# Tuning a helical minibinder against a streptococcal PTS subunit IIA

A methionine sits on one of the target's helices, a flexible, greasy side chain with a lysine and an arginine close by. The target is PTS sugar transporter subunit IIA from Streptococcus, and the binder is a 75-residue helical miniprotein. Every structure and outcome here is a computed prediction, and nothing is measured at the bench.

Target sequence: MFERHLVNFSQETYQNKYQVIESTGHLPNKHIDNADLYIQDVKEREDAVPTYIGFGIAIPHAVSEGVKEPFVIYRKLKEPLIWSEDSEKVSHIFMIGVPKDKGSKQHLKIISELSKSLMREDYRNQLLHAENEDSVYRLLQQIEERLS

Starting binder: MEAKKKLKELKKLVDKIKEEYKDDEELQKKLKFLKKLIKNAERIAGKDEDLYEIAYEQLKEIFEVILEEQRKKNQ

That methionine is Met119. The binder's helix 2 runs from it past the target loop around Ile53 toward target Arg45, while helix 3 follows the target helix from Ser104 to Met119. Each variant is built on the reference, meaning the best design so far, and compared with it.

## 1. I62K and V65L

This variant is predicted to bind much more weakly. In the reference, binder Ile62 rests on target Ser112, Ser115 and Lys116, and binder Val65 on target Lys116, Met119 and Arg120. The variant cannot be placed reliably, so its contacts are unknown. A lysine beside target Lys116 is a plausible problem, but the leucine may contribute.

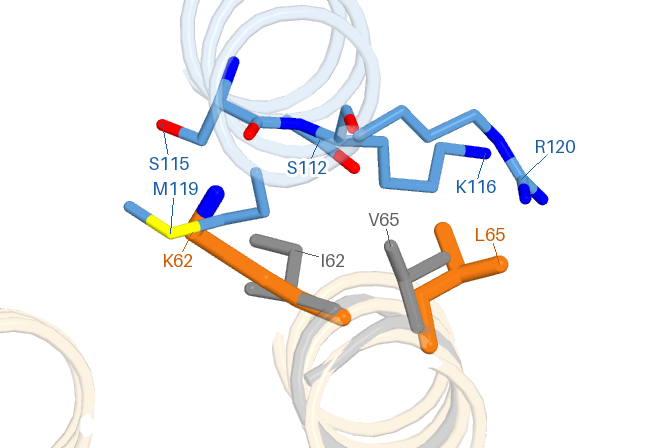
I62K and V65L laid onto the earlier pose near target Ser115, Lys116 and Met119, with old side chains gray, new ones orange and target residues blue. Only one of the repeated predictions is pictured each time, with dashes for its possible hydrogen bonds; the text goes by what most predictions agree on, which may be fewer bonds.

## 2. L51I and E61R

Predicted affinity decreases. On helix 3, binder Leu51 touches target Ser104, Lys105 and Leu108, whereas isoleucine reaches only Lys105. Binder Glu61 loses its salt bridge to target Lys116, and the arginine puts a like charge there instead. Either change could be costly.

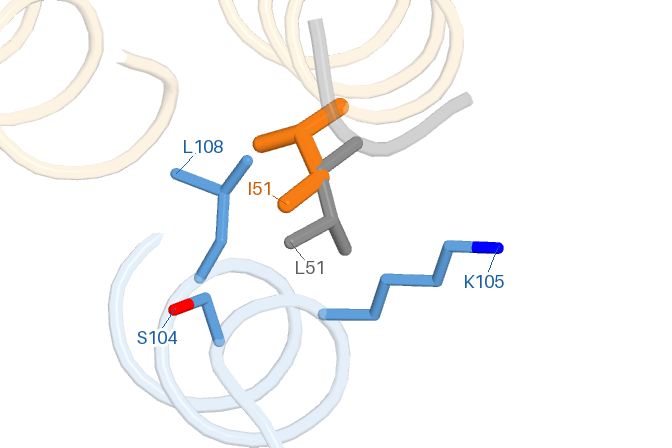
L51I beside target Ser104, Lys105 and Leu108.

## 3. K36F and L37Y

The modelled interface deteriorates. Both helix 2 residues start with only glancing contact. Binder Phe36 now packs against target Thr51, Ile53 and Ile59, and binder Tyr37 against target Ile111, but binder Lys29 loses its salt bridge to target Glu88. The added packing does not explain the decline, though two new rings may be awkward to accommodate.

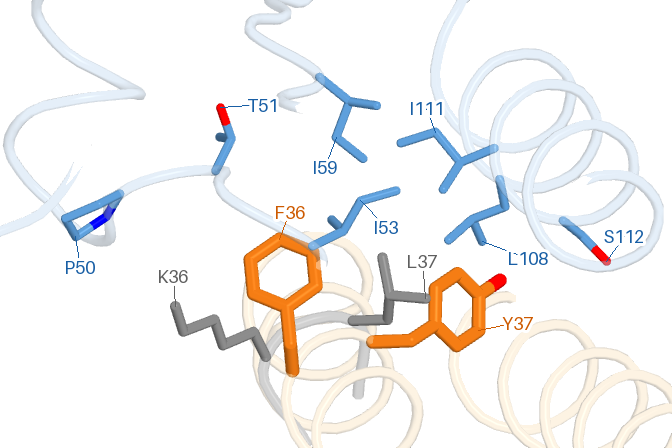
K36F and L37Y near target Thr51, Ile53, Ile59 and Ile111.

## 4. F33N and E69A

The pair is predicted to be very harmful. Binder Phe33 spans target Ile53 and Met119, while asparagine hydrogen-bonds to the Ile53 backbone and leaves the methionine. Alanine at 69 gives up the glutamate's contacts with target Arg120 and Glu121. New salt bridges to target Glu88 apparently cannot make up for these losses.

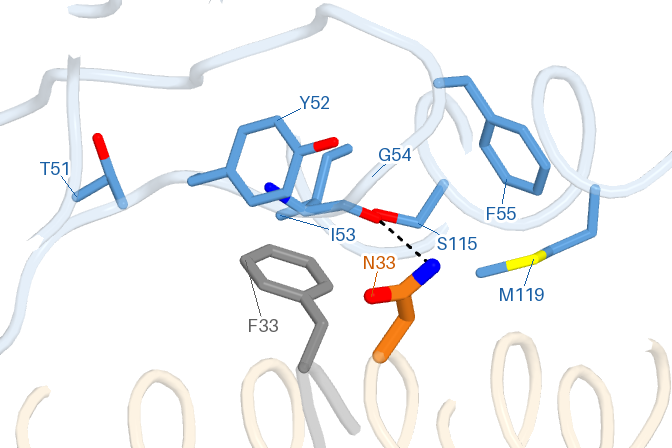
F33N near target Ile53, Phe55 and Met119.

## 5. I44Q and A55F

Predicted affinity falls sharply. Binder Ile44, on helix 2, sits against target Ser104, His107 and Leu108, and the polar glutamine only grazes the first two. Binder Phe55 keeps the alanine's contact with target Leu108 and adds Ser104. Lost hydrophobic packing at 44 or crowding at 55 could be responsible.

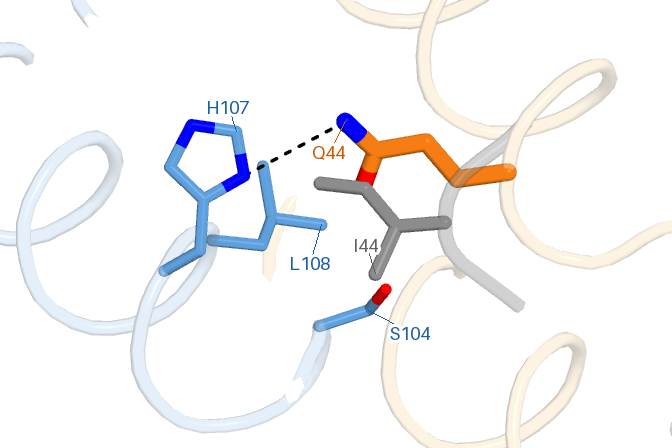
I44Q beside target Ser104, His107 and Leu108.

## 6. I44R and L51A

The modelled interface deteriorates badly. Arginine at 44 makes only fleeting contact, and alanine at 51 is too short to hold any. Both original side chains touch target Leu108, and binder Ala55 loses it too, so uncovering that leucine is a likely cause.

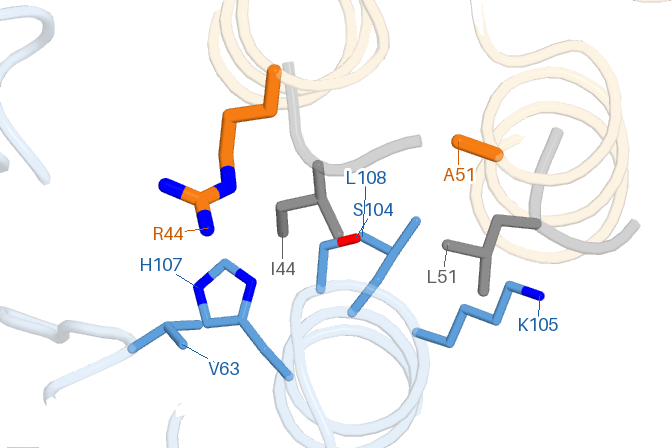
I44R and L51A around target Ser104, His107 and Leu108.

## 7. R43D and L51D

This variant is predicted to bind more weakly. Aspartate at 43 removes a like charge near target Arg45 but forms no lasting contact. At 51, a hydrogen bond to target Ser104 replaces the leucine's broader packing. That may be a poor trade here, although neither mutation is isolated.

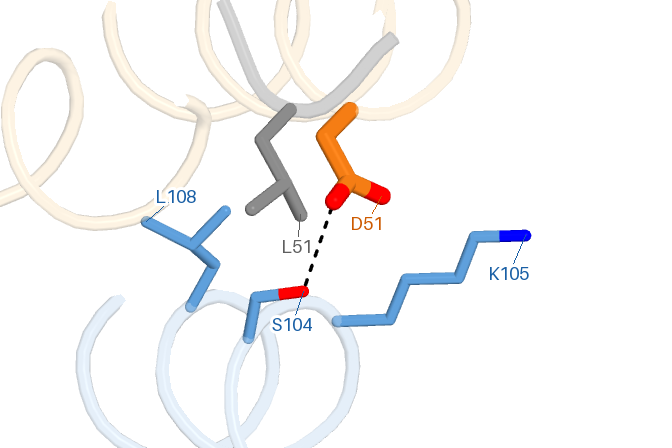
L51D near target Ser104, Lys105 and Leu108.

## 8. N40E

Predicted affinity is essentially unchanged. Binder Asn40, on helix 2, hydrogen-bonds to target Arg45. Glutamate makes this a salt bridge and adds a hydrogen bond to target His61. Elsewhere, binder Lys29 lets go of target Glu88 and binder Ile62 of target Ser115, perhaps cancelling the gain. The starting design remains the reference.

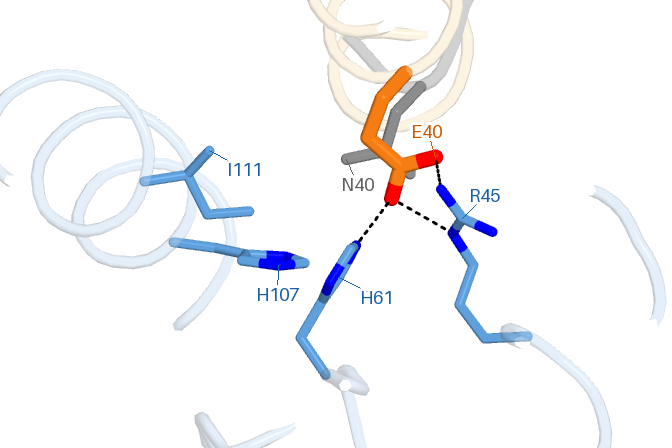
N40E with target Arg45 and His61.

## 9. K36R and N40Q

The modelled interface improves. Where the lysine only brushes the target loop, binder Arg36 lies along target Tyr52 and Ile53. Binder Gln40 keeps the hydrogen bond to target Arg45, and its extra length adds one to the backbone of target Pro50, plus contact with Thr51. Binder Phe33 also picks up target Phe55 and Leu118.

The pair seems to seat helix 2 better on the loop, and both mutations enter the new reference.

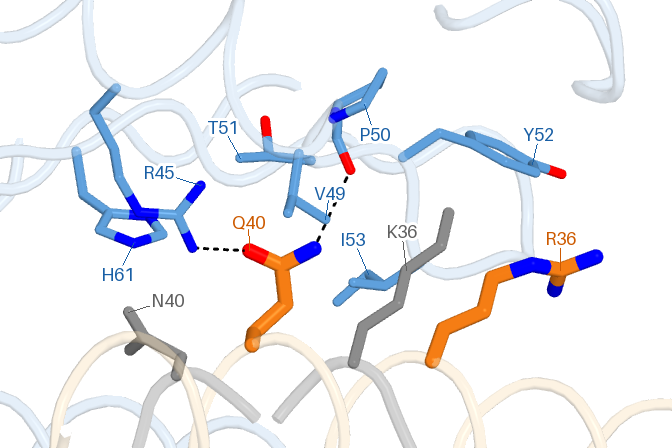
K36R and N40Q along target Arg45, Pro50, Thr51, Tyr52 and Ile53.

## 10. I62V

Predicted affinity increases. Valine is one carbon smaller than isoleucine, yet keeps the contacts with target Ser115 and Lys116. Nearby, binder Gln58 leaves target Leu108 and hydrogen-bonds to target Ser112, while binder Ile54 gains Leu108. Less bulk probably lets helix 3 settle more comfortably. Val62 is carried forward.

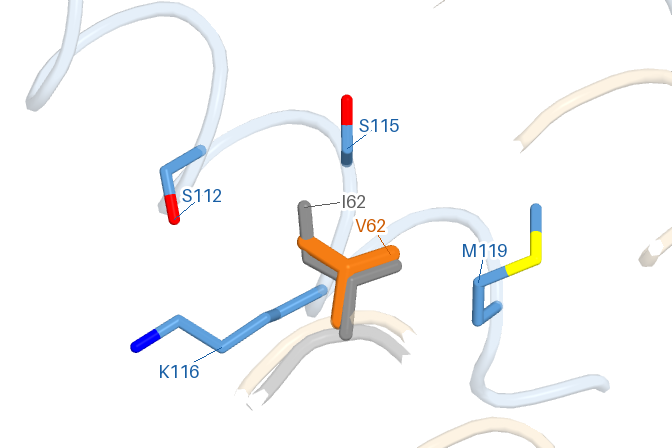
I62V beside target Ser112, Ser115 and Lys116.

## 11. K30S

This mutation is predicted to be harmless, with no clear gain. Binder Lys30, on helix 2, leans on target Met119, which serine hardly reaches. Binder Val65 picks up the methionine and may compensate. The reference keeps Lys30.

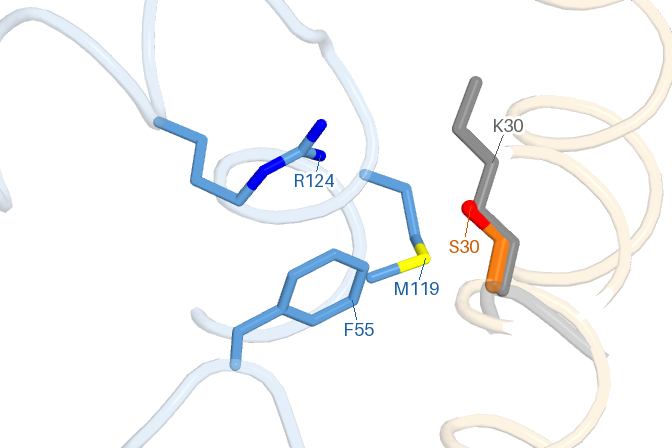
K30S near target Phe55, Met119 and Arg124.

## 12. K73R

The modelled interface holds steady. Near the end of helix 3, binder Lys73 only skims target Glu121, and arginine finds no regular partner. The position looks peripheral, and the mutation is not kept.

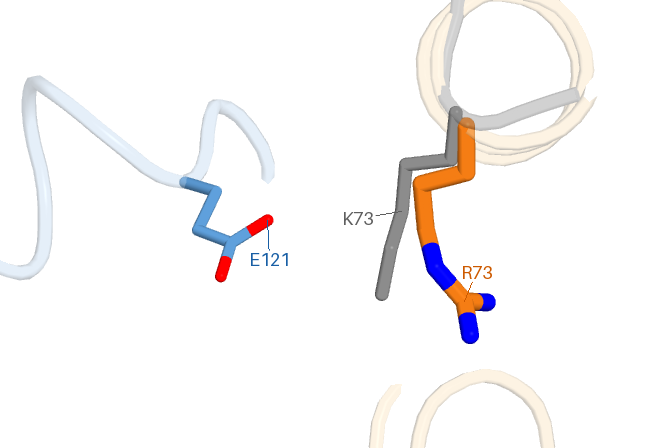
K73R near target Glu121.

## 13. F33Y

The variant is predicted to bind about as tightly as the reference. Tyrosine preserves the ring's contacts with target Ile53, Phe55, Ser115, Leu118 and Met119, adds Gly54, and hydrogen-bonds to Ser115. The cost of taking a hydroxyl out of water may offset that bond. Phe33 stays.

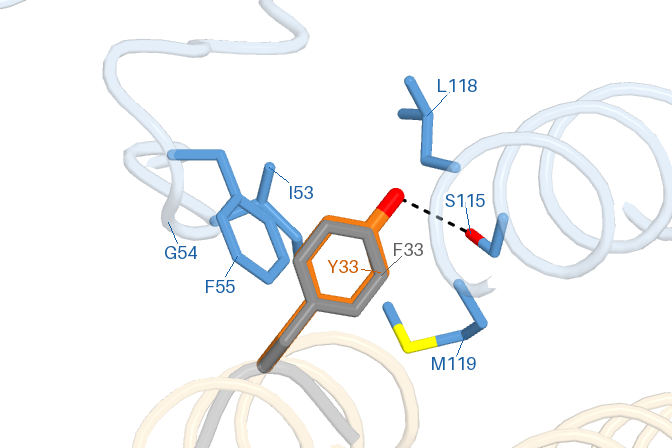
F33Y among target Ile53, Phe55, Ser115, Leu118 and Met119.

## 14. F33Y and L37G

Together these are predicted to be harmful. Binder Leu37 now packs on target Ile53 and Ile111, and glycine loses both. Binder Tyr33 slips off target Phe55 and Leu118, and binder Arg36 leaves the loop. Since F33Y alone is neutral, L37G is the likely cause, as it removes packing and may destabilize helix 2.

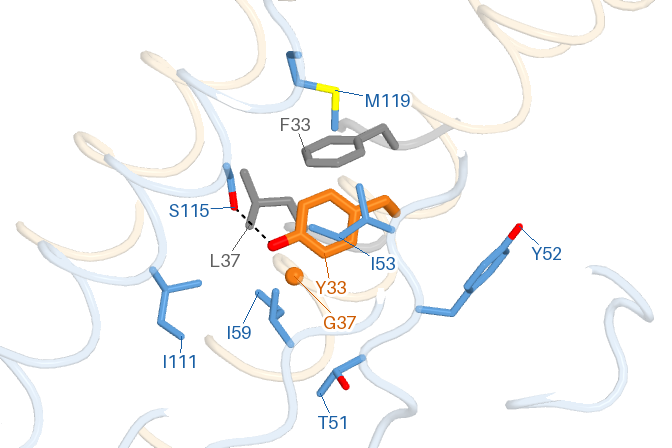
F33Y and L37G near target Ile53, Ile111, Ser115 and Met119.

## 15. R43D and L51I

Predicted affinity drops. Binder Asp43 turns a like-charge contact with target Arg45 into a salt bridge, but binder Gln40 loses its hydrogen bond to that arginine, so the two may compete. Isoleucine at 51 again misses target Leu108, which the leucine reaches.

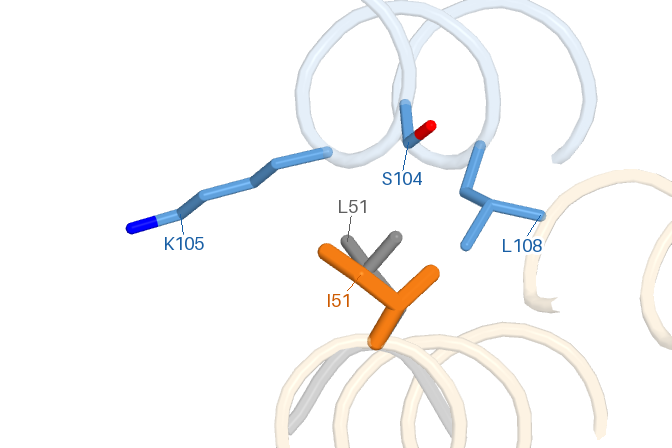
L51I against target Ser104, Lys105 and Leu108.

## 16. K32R

The predicted effect is neutral. Neither lysine nor arginine at this helix 2 position makes sustained contact with the target, and the charge is the same. The reference is unchanged.

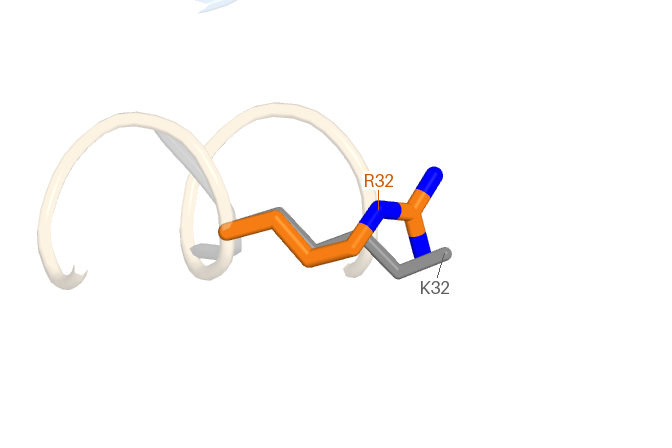
K32R, with no target residue close enough to be drawn.

## 17. L51K and V65E

This variant is predicted to bind far more weakly. Binder Lys51 still touches target Leu108 and hydrogen-bonds to Ser104, but loses Lys105. Binder Val65 lies against target Lys116 and Arg120, whereas glutamate scarcely meets Arg120 despite its opposite charge. The valine probably suits the nonpolar stems of those side chains, though either mutation could drive the loss.

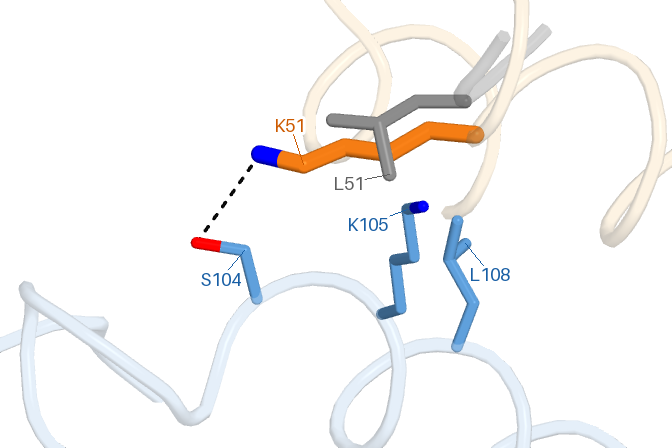
L51K near target Ser104, Lys105 and Leu108.

## 18. K16R and A41F

The pair is predicted to be helpful. Binder Ala41, on helix 2, only just reaches target Leu108, while phenylalanine packs against target Leu108, Ile111 and Ser112. A few neighboring contacts go, including binder Leu37 with target Ile111. Position 16, on helix 1, stays clear of the target with either residue.

Filling space over a hydrophobic patch is the likelier explanation, but A41F is not tested alone. Both mutations join the reference.

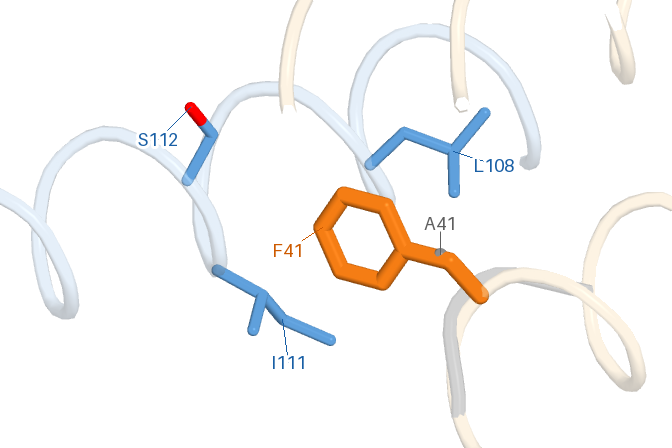
A41F against target Leu108, Ile111 and Ser112.

## 19. E42R and L51D

Predicted affinity stays about level. Position 42 has no stable target contact before or after. In this reference, binder Leu51 touches only target Ser104 and Lys105, and aspartate retains Ser104, which binder Ile44 also engages. With binder Phe41 covering target Leu108, position 51 may matter less than in variant 7, although the accompanying mutation differs too. Neither change is kept.

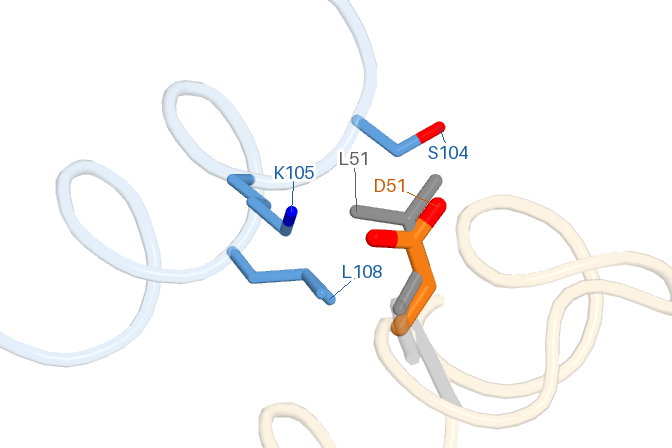
L51D beside target Ser104, Lys105 and Leu108.

## What the predictions favor for this target

The best design is variant 18, which carries K16R, K36R, N40Q, A41F and I62V. It is predicted to bind much more tightly than the start, and its interface is modelled with confidence.

Final binder: MEAKKKLKELKKLVDRIKEEYKDDEELQKKLKFLKRLIKQFERIAGKDEDLYEIAYEQLKEVFEVILEEQRKKNQ

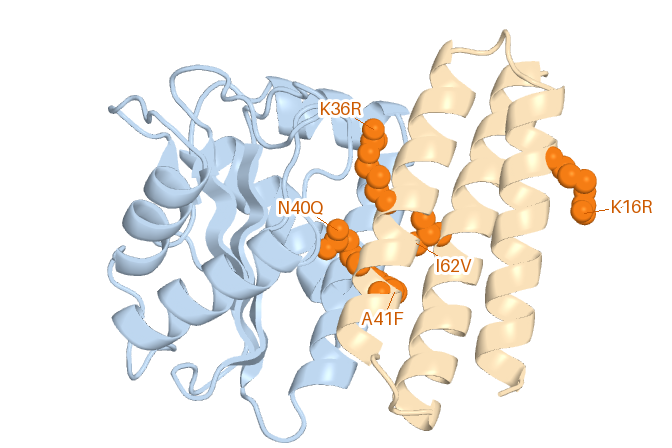
The final complex, with the target pale blue, the binder pale orange and side chains that differ from the start as orange spheres.

The predictions favor hydrophobic cover on two target patches. Around target Ile53, Phe55 and Met119, that means phenylalanine or tyrosine at binder position 33, supported by Leu37. Around target Leu108 and Ile111, it means binder Phe41 and Ile44, with Ile54 and Ala55 alongside. Binder Leu51 is a sound default but may be replaceable once Phe41 is present.

Along the target loop and Arg45, long polar side chains do well, with binder Arg36 and Gln40 favored as a pair. Against the target helix, the predictions favor compact valines at binder positions 62 and 65, with Gln58 bonding to target Ser112 and Glu61 pairing with target Lys116. Positions 30, 32 and 73 tolerate the swaps tried.

Avoid glycine at 37, and be wary of polar or charged replacements at 44, 62 and 65, asparagine at 33, and rings at both 36 and 37, though that evidence comes from paired mutations. Extra salt bridges and hydrogen bonds do not reliably raise predicted affinity here, so the predictions favor getting the shape and packing to fit first.